A helical minibinder against a clostridial carrier domain

The target is a carrier domain-containing protein from an unclassified Clostridium: MEKDAKGKVMETTQDKVVKMIMEAMDSEISENEIREDTNLFEDLEIDSVTILDIVSRVEEEWEISLTDYPELLDEMETVSTFVAFLEKISGGE

The starting design is a minibinder of 92 residues: SRLRIMLLKYLLKLFFAAMHFVEQNADEKQQVRFTKALKKVAAEVNDGIKSGEIKSEKETKAAFKKALVKEAKEEGADPDILKEVIKVVDQQ

Folding the sequences together gives this model.
Amino acid sequence: MEKDAKGKVMETTQDKVVKMIMEAMDSEISENEIREDTNLFEDLEIDSVTILDIVSRVEEEWEISLTDYPELLDEMETVSTFVAFLEKISGGE
Amino acid sequence: SRLRIMLLKYLLKLFFAAMHFVEQNADEKQQVRFTKALKKVAAEVNDGIKSGEIKSEKETKAAFKKALVKEAKEEGADPDILKEVIKVVDQQ
């Protein structure tokens, strides 16, 4: 996760996820509209096509297959649950 | 609104179950063909949910399977694998 004891000097998992959500939505939403407690389905009202785009971007970035995880959709409920899930399955990057 | 969200989540459940099966059981060429087909299926069913034409999980699954048969044939997907994917979708 972090490289040194002085703090975070690299992009966090949350930063990457927020960026991917913004990109999948064609930047129709700003960074400050996406918080850790933001619900992707209810608050952002994104559709299935956009969700699939986000998943594809994450799979490419982390070089993983999210289809291996039947709990994926429950974990994608909020930004924070999705970030925690990605950190768990990626071993902390 | 809540119905649409429930149906969109169900659509994604069907999609990921199908993709998982394909990733575990198909060679690279068939994986490409099924991925293309499944993405088209997801878009078509998503449109039906958004328009209100699809109003239940039963209707979502039926639309998914119908579109998958069509789109997989158009992509040249293996019919034996398609039969198994349909079984997986039915189990959801």

The site is a largely helical face of the target, where F41, I51, L52, V55, L72 and L73 form a hydrophobic patch. Around it lie the polar S48, S56, S65 and T67 and several acids, including D47, E59, D68 and E77. The binder lays its first helix across the patch, with its second helix alongside. All structures and changes in binding described here are computed, and none is measured. Each variant is compared with the reference, the best design so far.

The first variant, H20→N, comes out behind the starting design in the prediction. On the binder's first helix, H20 rests against the target's T67 and D68, hydrogen bonding to the backbone of one and the side chain of the other. Asparagine may be too short to do the same, but the variant cannot be placed reliably enough to tell.

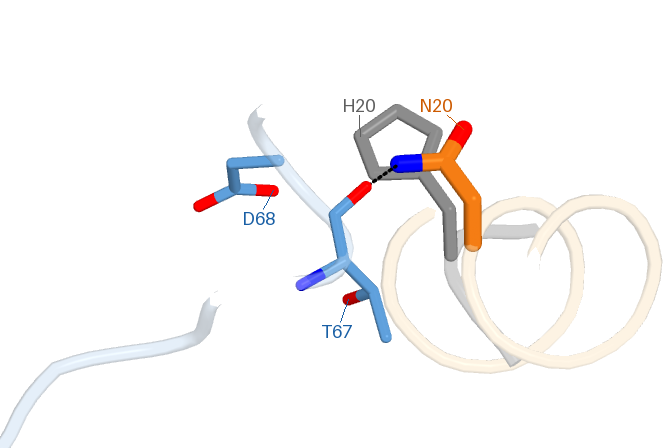
H20→N beside the target's T67 and D68, with the old side chain gray, the new one orange and target residues blue. Throughout, dashed lines are the polar contacts of just the one model drawn; the discussion ignores those that don't recur across predictions.

With K9→F, also on the first helix, predicted affinity falls. The lysine lies against the target's F41 and forms a salt bridge with E77. Phenylalanine offers a nonpolar surface but no charge, a possible cost on this acidic target, although its modelled position is uncertain.

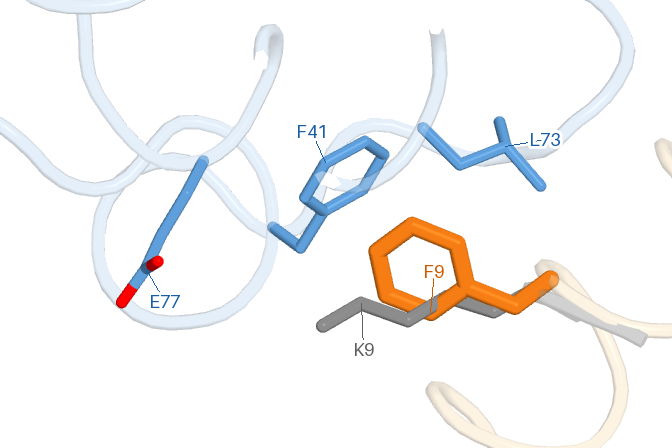
K9→F with the target's F41, L73 and E77.

K39→M, on the second helix, leaves predicted affinity about level. The lysine only grazes the target's S56, whereas methionine settles against L52. This added hydrophobic contact seems insufficient to matter, and the starting design remains the reference.

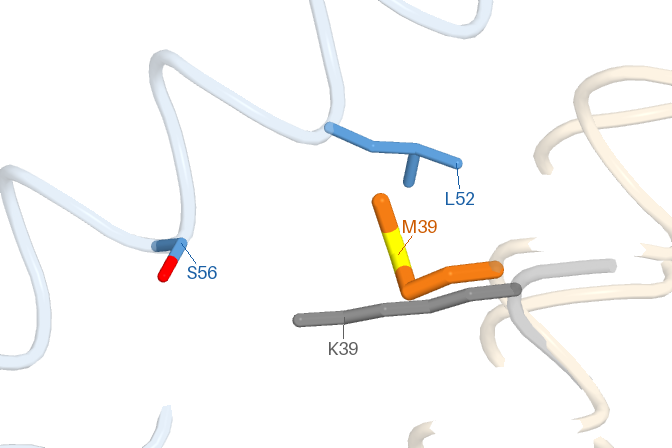
K39→M near the target's L52 and S56.

The variant F15→L/A42→Y is expected to be a far weaker binder. From their separate helices, both original residues face the target's L52, F15 closely and A42 lightly. One side chain shrinks while the other grows, and with no trustworthy model of the complex, the loss cannot be assigned to either.

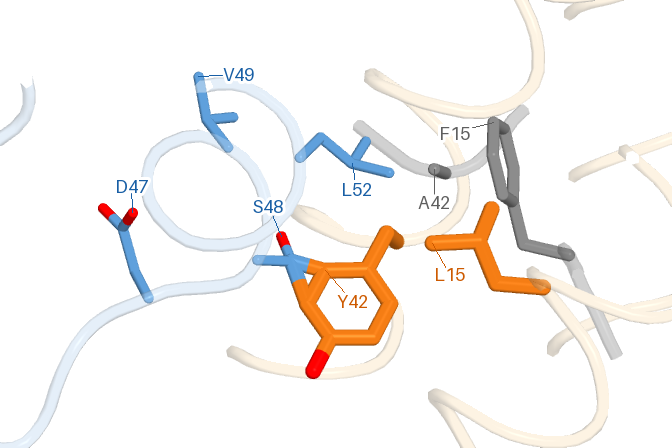
F15→L/A42→Y with the target's D47, S48, V49 and L52.

F16→K/E23→D comes out behind in the prediction. The binder's F16 covers the target's L52, V55, T67, L72 and L73, while E23 hydrogen bonds to S65 and T67. A charge may be poorly accommodated in the hydrophobic patch, and aspartate has less reach than glutamate. Either could contribute, but the variant's placement is too doubtful to say.

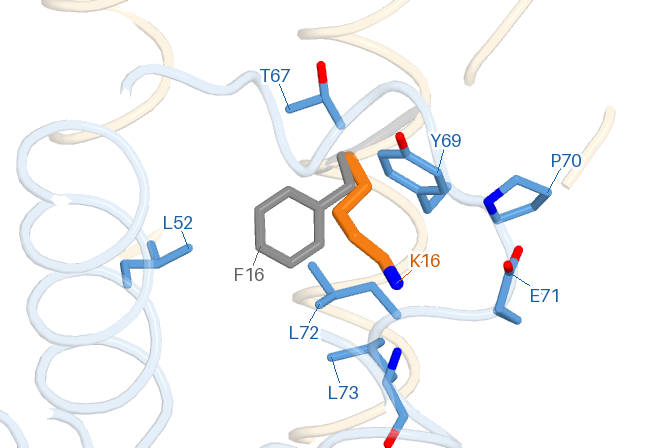
F16→K, laid onto the earlier design's pose, among target residues including L52, T67, L72 and L73.

With K39→Y, predicted affinity rises, and the variant becomes the reference. Tyrosine trades the lysine's faint touch on S56 for a ring against the target's L52. Elsewhere, the binder's L11 meets S48 and its K50 lies closer along D47, while its H20 lets go of D68. Methionine also reached L52, so any advantage probably involves tyrosine's particular shape or these accompanying adjustments.

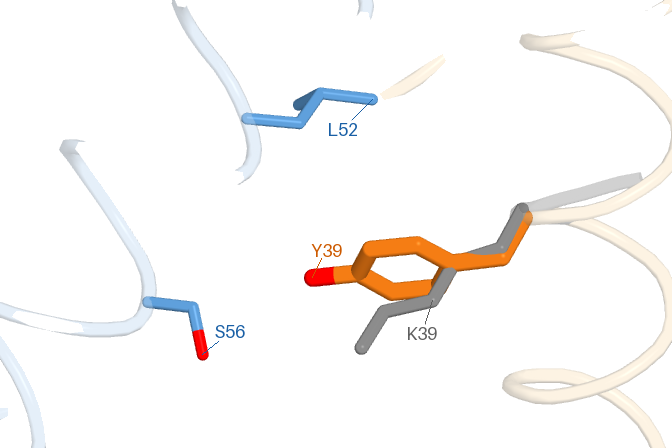
K39→Y near the target's L52 and S56.

M19→R comes out far ahead in the prediction and is carried forward along with Y39. Methionine, on the first helix, rests on the target's T67. Arginine keeps that contact and adds a salt bridge to E59. Its long stem and charged tip appear to suit a spot where packing surface adjoins an acid.

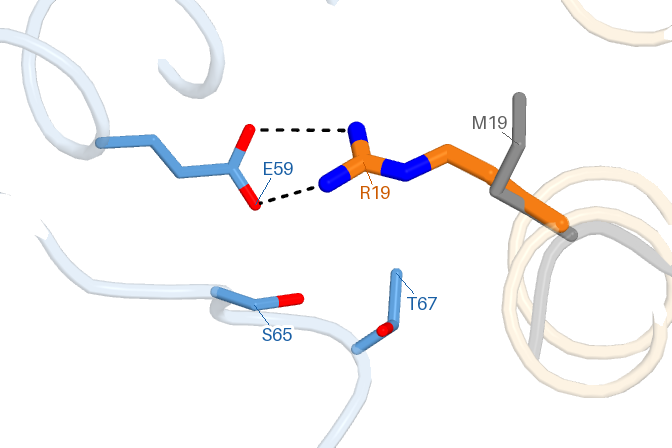
M19→R with the target's E59, S65 and T67.

R19→H makes predicted affinity fall sharply. Histidine still lies on the target's T67, but the bridge to E59 is gone, and the binder's F16 loses touch with V55. Being shorter and mostly uncharged at neutral pH, histidine is probably a poor partner for the glutamate.

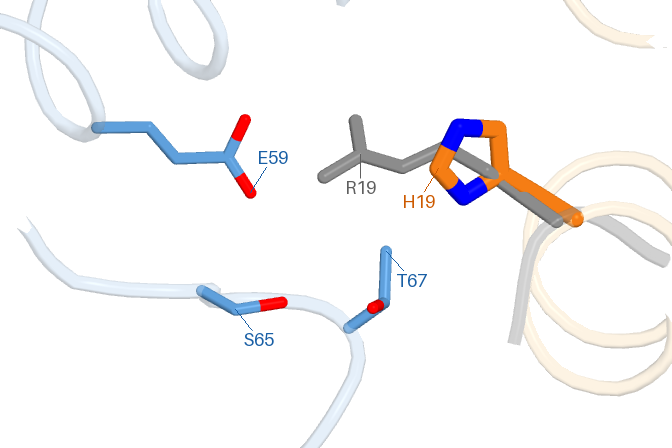
R19→H with the target's E59, S65 and T67.

L8→I/F16→E is expected to bind more weakly than the reference. At binder position 8, isoleucine keeps the contact with the target's D47 and touches F41 and S48, but leucine's backbone hydrogen bond to S48 disappears. At position 16, glutamate leaves L52, V55 and L72, lying instead against L66, P70 and L73. New hydrogen bonds from the binder's Y39 to S56 and from its N46 to S48 do not make up the difference. Uncovering the hydrophobic patch is a likely cost, though the swaps are not separated.

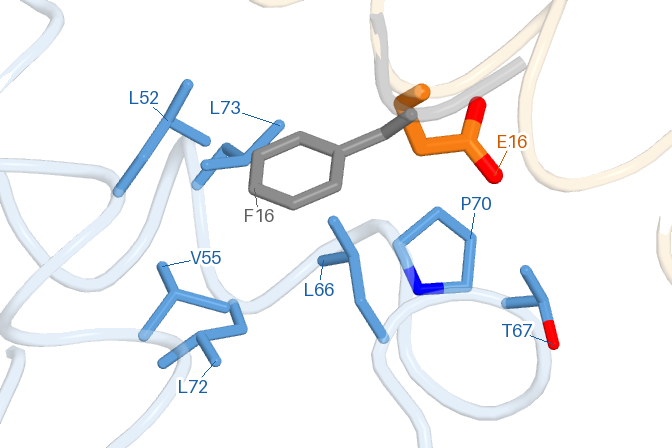
F16→E among target residues including L52, V55, L66, P70, L72 and L73.

Under Y39→F, predicted affinity falls. The ring still meets the target's L52, but the binder's F16 loses L73 and its H20 loses the hydrogen bond to the T67 backbone. Only a hydroxyl has been removed, and it has no evident hydrogen-bond partner on the target in the reference, so the local contacts do not explain the result.

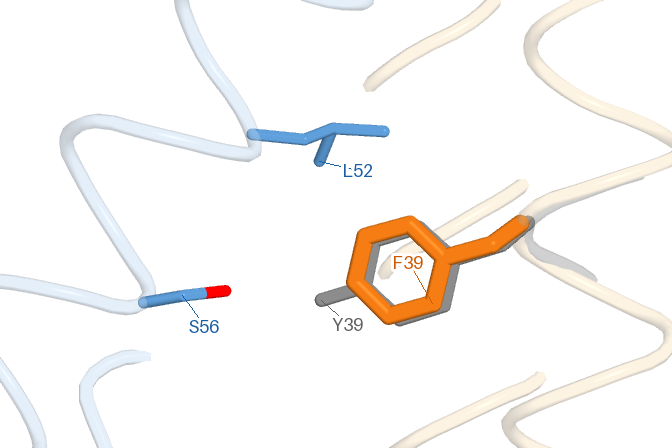
Y39→F near the target's L52 and S56.

H20→S comes out behind in the prediction. Histidine packs against the target's T67 and bonds to its backbone, whereas serine scarcely reaches it. Together with the asparagine variant, this suggests that the position needs length as well as polarity.

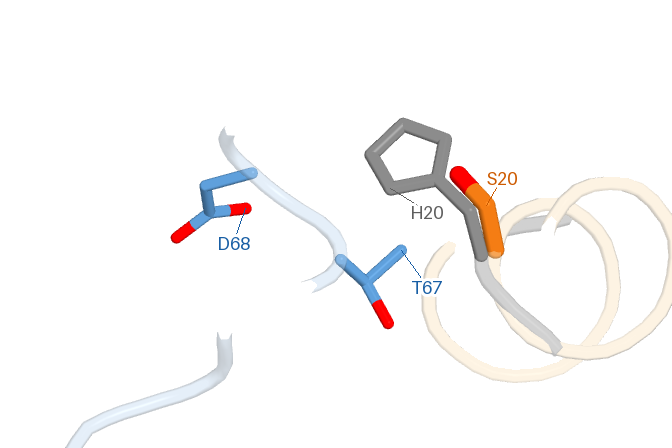
H20→S beside the target's T67 and D68.

The variant L12→S/F15→S is expected to be a much weaker binder. L12 sits among the target's F41, S48, I51, L52 and L73. Serine there keeps only the packing against L73, with a hydrogen bond to S48, and serine at position 15 hardly touches L52. The binder's H20 and N46 also lose backbone hydrogen bonds to the target. Two small polar groups presumably leave the center of the interface underfilled.

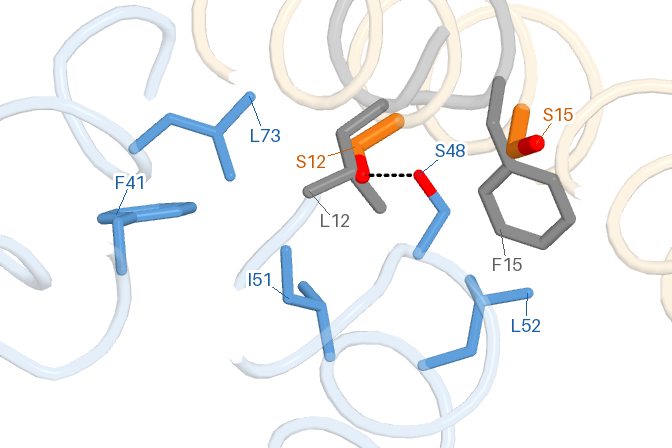
L12→S/F15→S with the target's F41, S48, I51, L52 and L73.

With R19→L, predicted affinity falls steeply. Leucine preserves the contact with the target's T67 but cannot pair with E59. Methionine, histidine and leucine all touch T67 and all trail arginine by a wide margin, which points to the salt bridge as the source of its advantage.

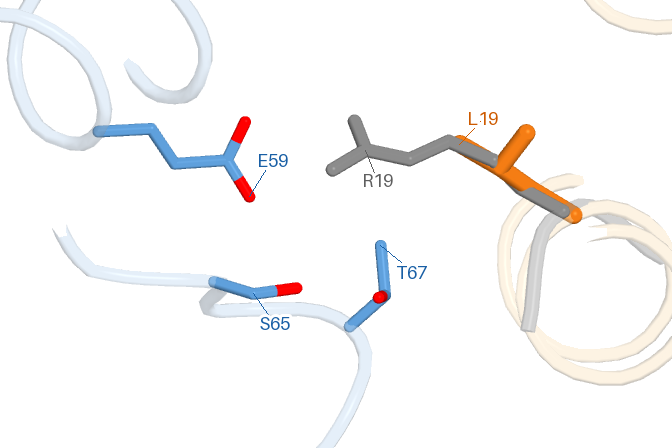
R19→L with the target's E59, S65 and T67.

F15→Y comes out roughly even in the prediction and is not kept. Either ring lies on the target's L52, and the added hydroxyl appears to be tolerated without contributing.

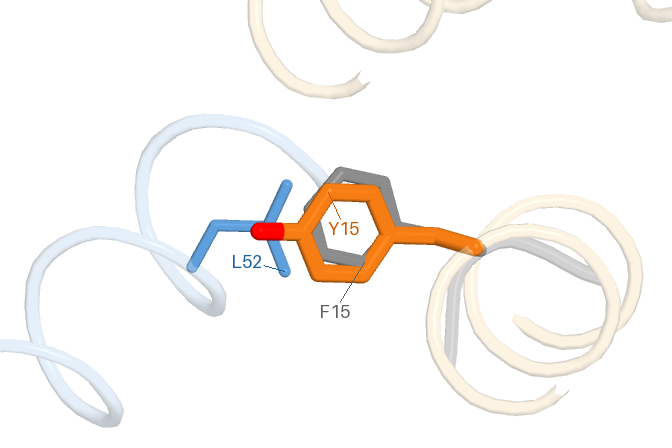
F15→Y against the target's L52.

A42→Y, this time alone, lowers predicted affinity. Alanine only brushes the target's V49 and L52, while tyrosine presses on S48 and L52 and hydrogen bonds to the S48 backbone. The binder shifts, however: its L8 and L11 lose their contacts with D47 and S48, as L8 moves to F41 and K9 reaches L73 and D74. The ring may be too bulky to fit without displacing the first helix.

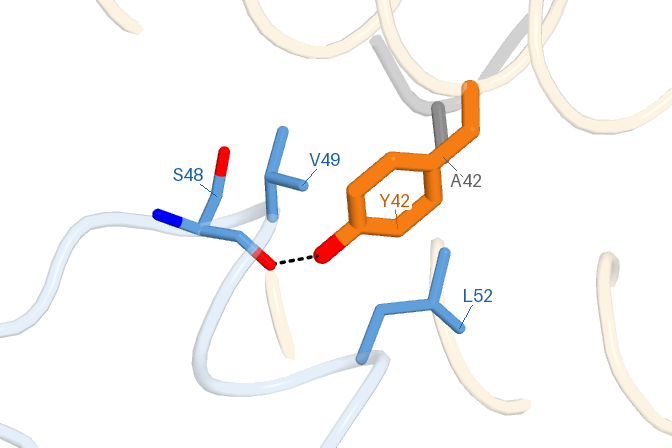
A42→Y with the target's S48, V49 and L52.

L12→S by itself comes out far behind in the prediction. Of the leucine's hydrophobic partners on the target, only L73 remains. Farther along the helix, the binder's R19 and H20 lose contacts with T67, and its E23 loses the bond to S65. This swap is enough for a large predicted loss even with F15 intact, suggesting that L12 seats the whole helix.

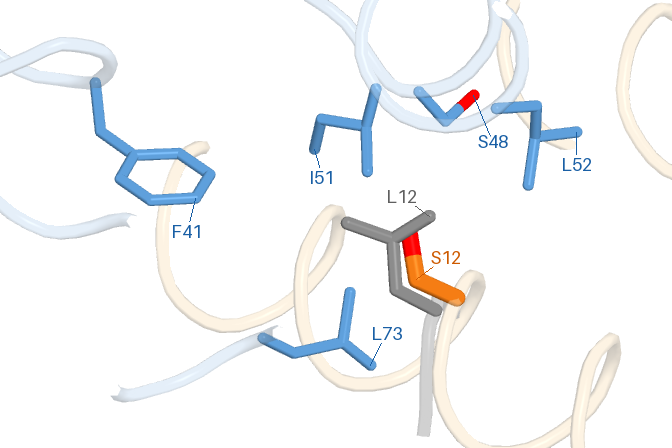
L12→S with the target's F41, S48, I51, L52 and L73.

Q24→K/A42→N is expected to be a stronger binder and becomes the reference. On the first helix, glutamine's marginal contact with the target's D68 turns into a lysine salt bridge. On the second, asparagine packs against S48 and L52 and hydrogen bonds to both the side chain and backbone of S48, apparently fitting where tyrosine crowds. The binder's N46 gains a bond to S48, while its L8 loses one. Both swaps look chemically suitable, but neither is tested alone, so their shares are unknown.

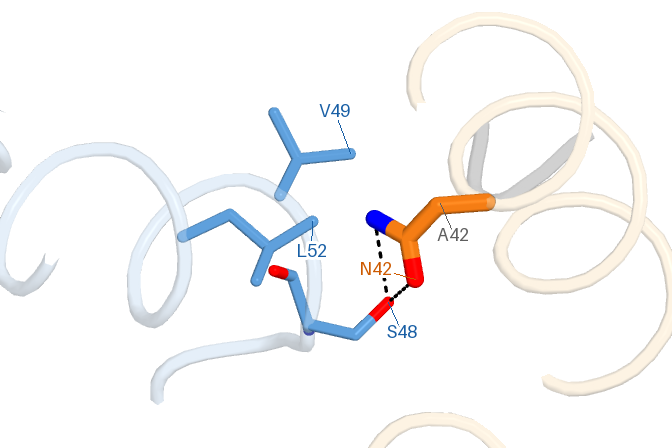
A42→N with the target's S48, V49 and L52.

The best design overall carries M19→R/Q24→K/K39→Y/A42→N. It comes out far ahead of the start in the prediction, with a confidently modelled interface, and its sequence is: SRLRIMLLKYLLKLFFAARHFVEKNADEKQQVRFTKALYKVNAEVNDGIKSGEIKSEKETKAAFKKALVKEAKEEGADPDILKEVIKVVDQQ

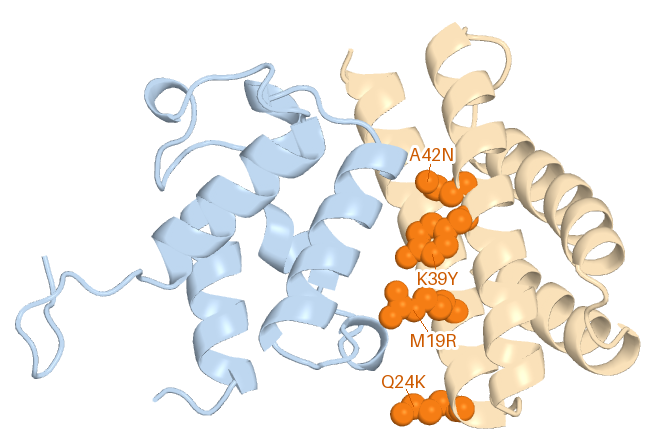
The final complex, with the target pale blue, the binder pale orange and the side chains that differ from the start as orange spheres.

Against this target, the predictions favor a well-filled hydrophobic center bordered by side chains long enough to reach polar partners. The center rests on the binder's L12, among the target's F41, I51, L52 and L73, and probably on F16, which is only ever changed alongside another residue. Position 15 accepts phenylalanine or tyrosine over L52, while position 39 does best with tyrosine. At the rim, the clearest preference is for arginine at 19, paired with the target's E59. Histidine at 20 and lysine at 9 are worth retaining, as is the combination of lysine at 24, facing D68, and asparagine at 42, facing S48. The predictions disfavor small polar or charged groups in the center, shorter side chains at 20, loss of the positive charge at 19 and a bulky ring at 42.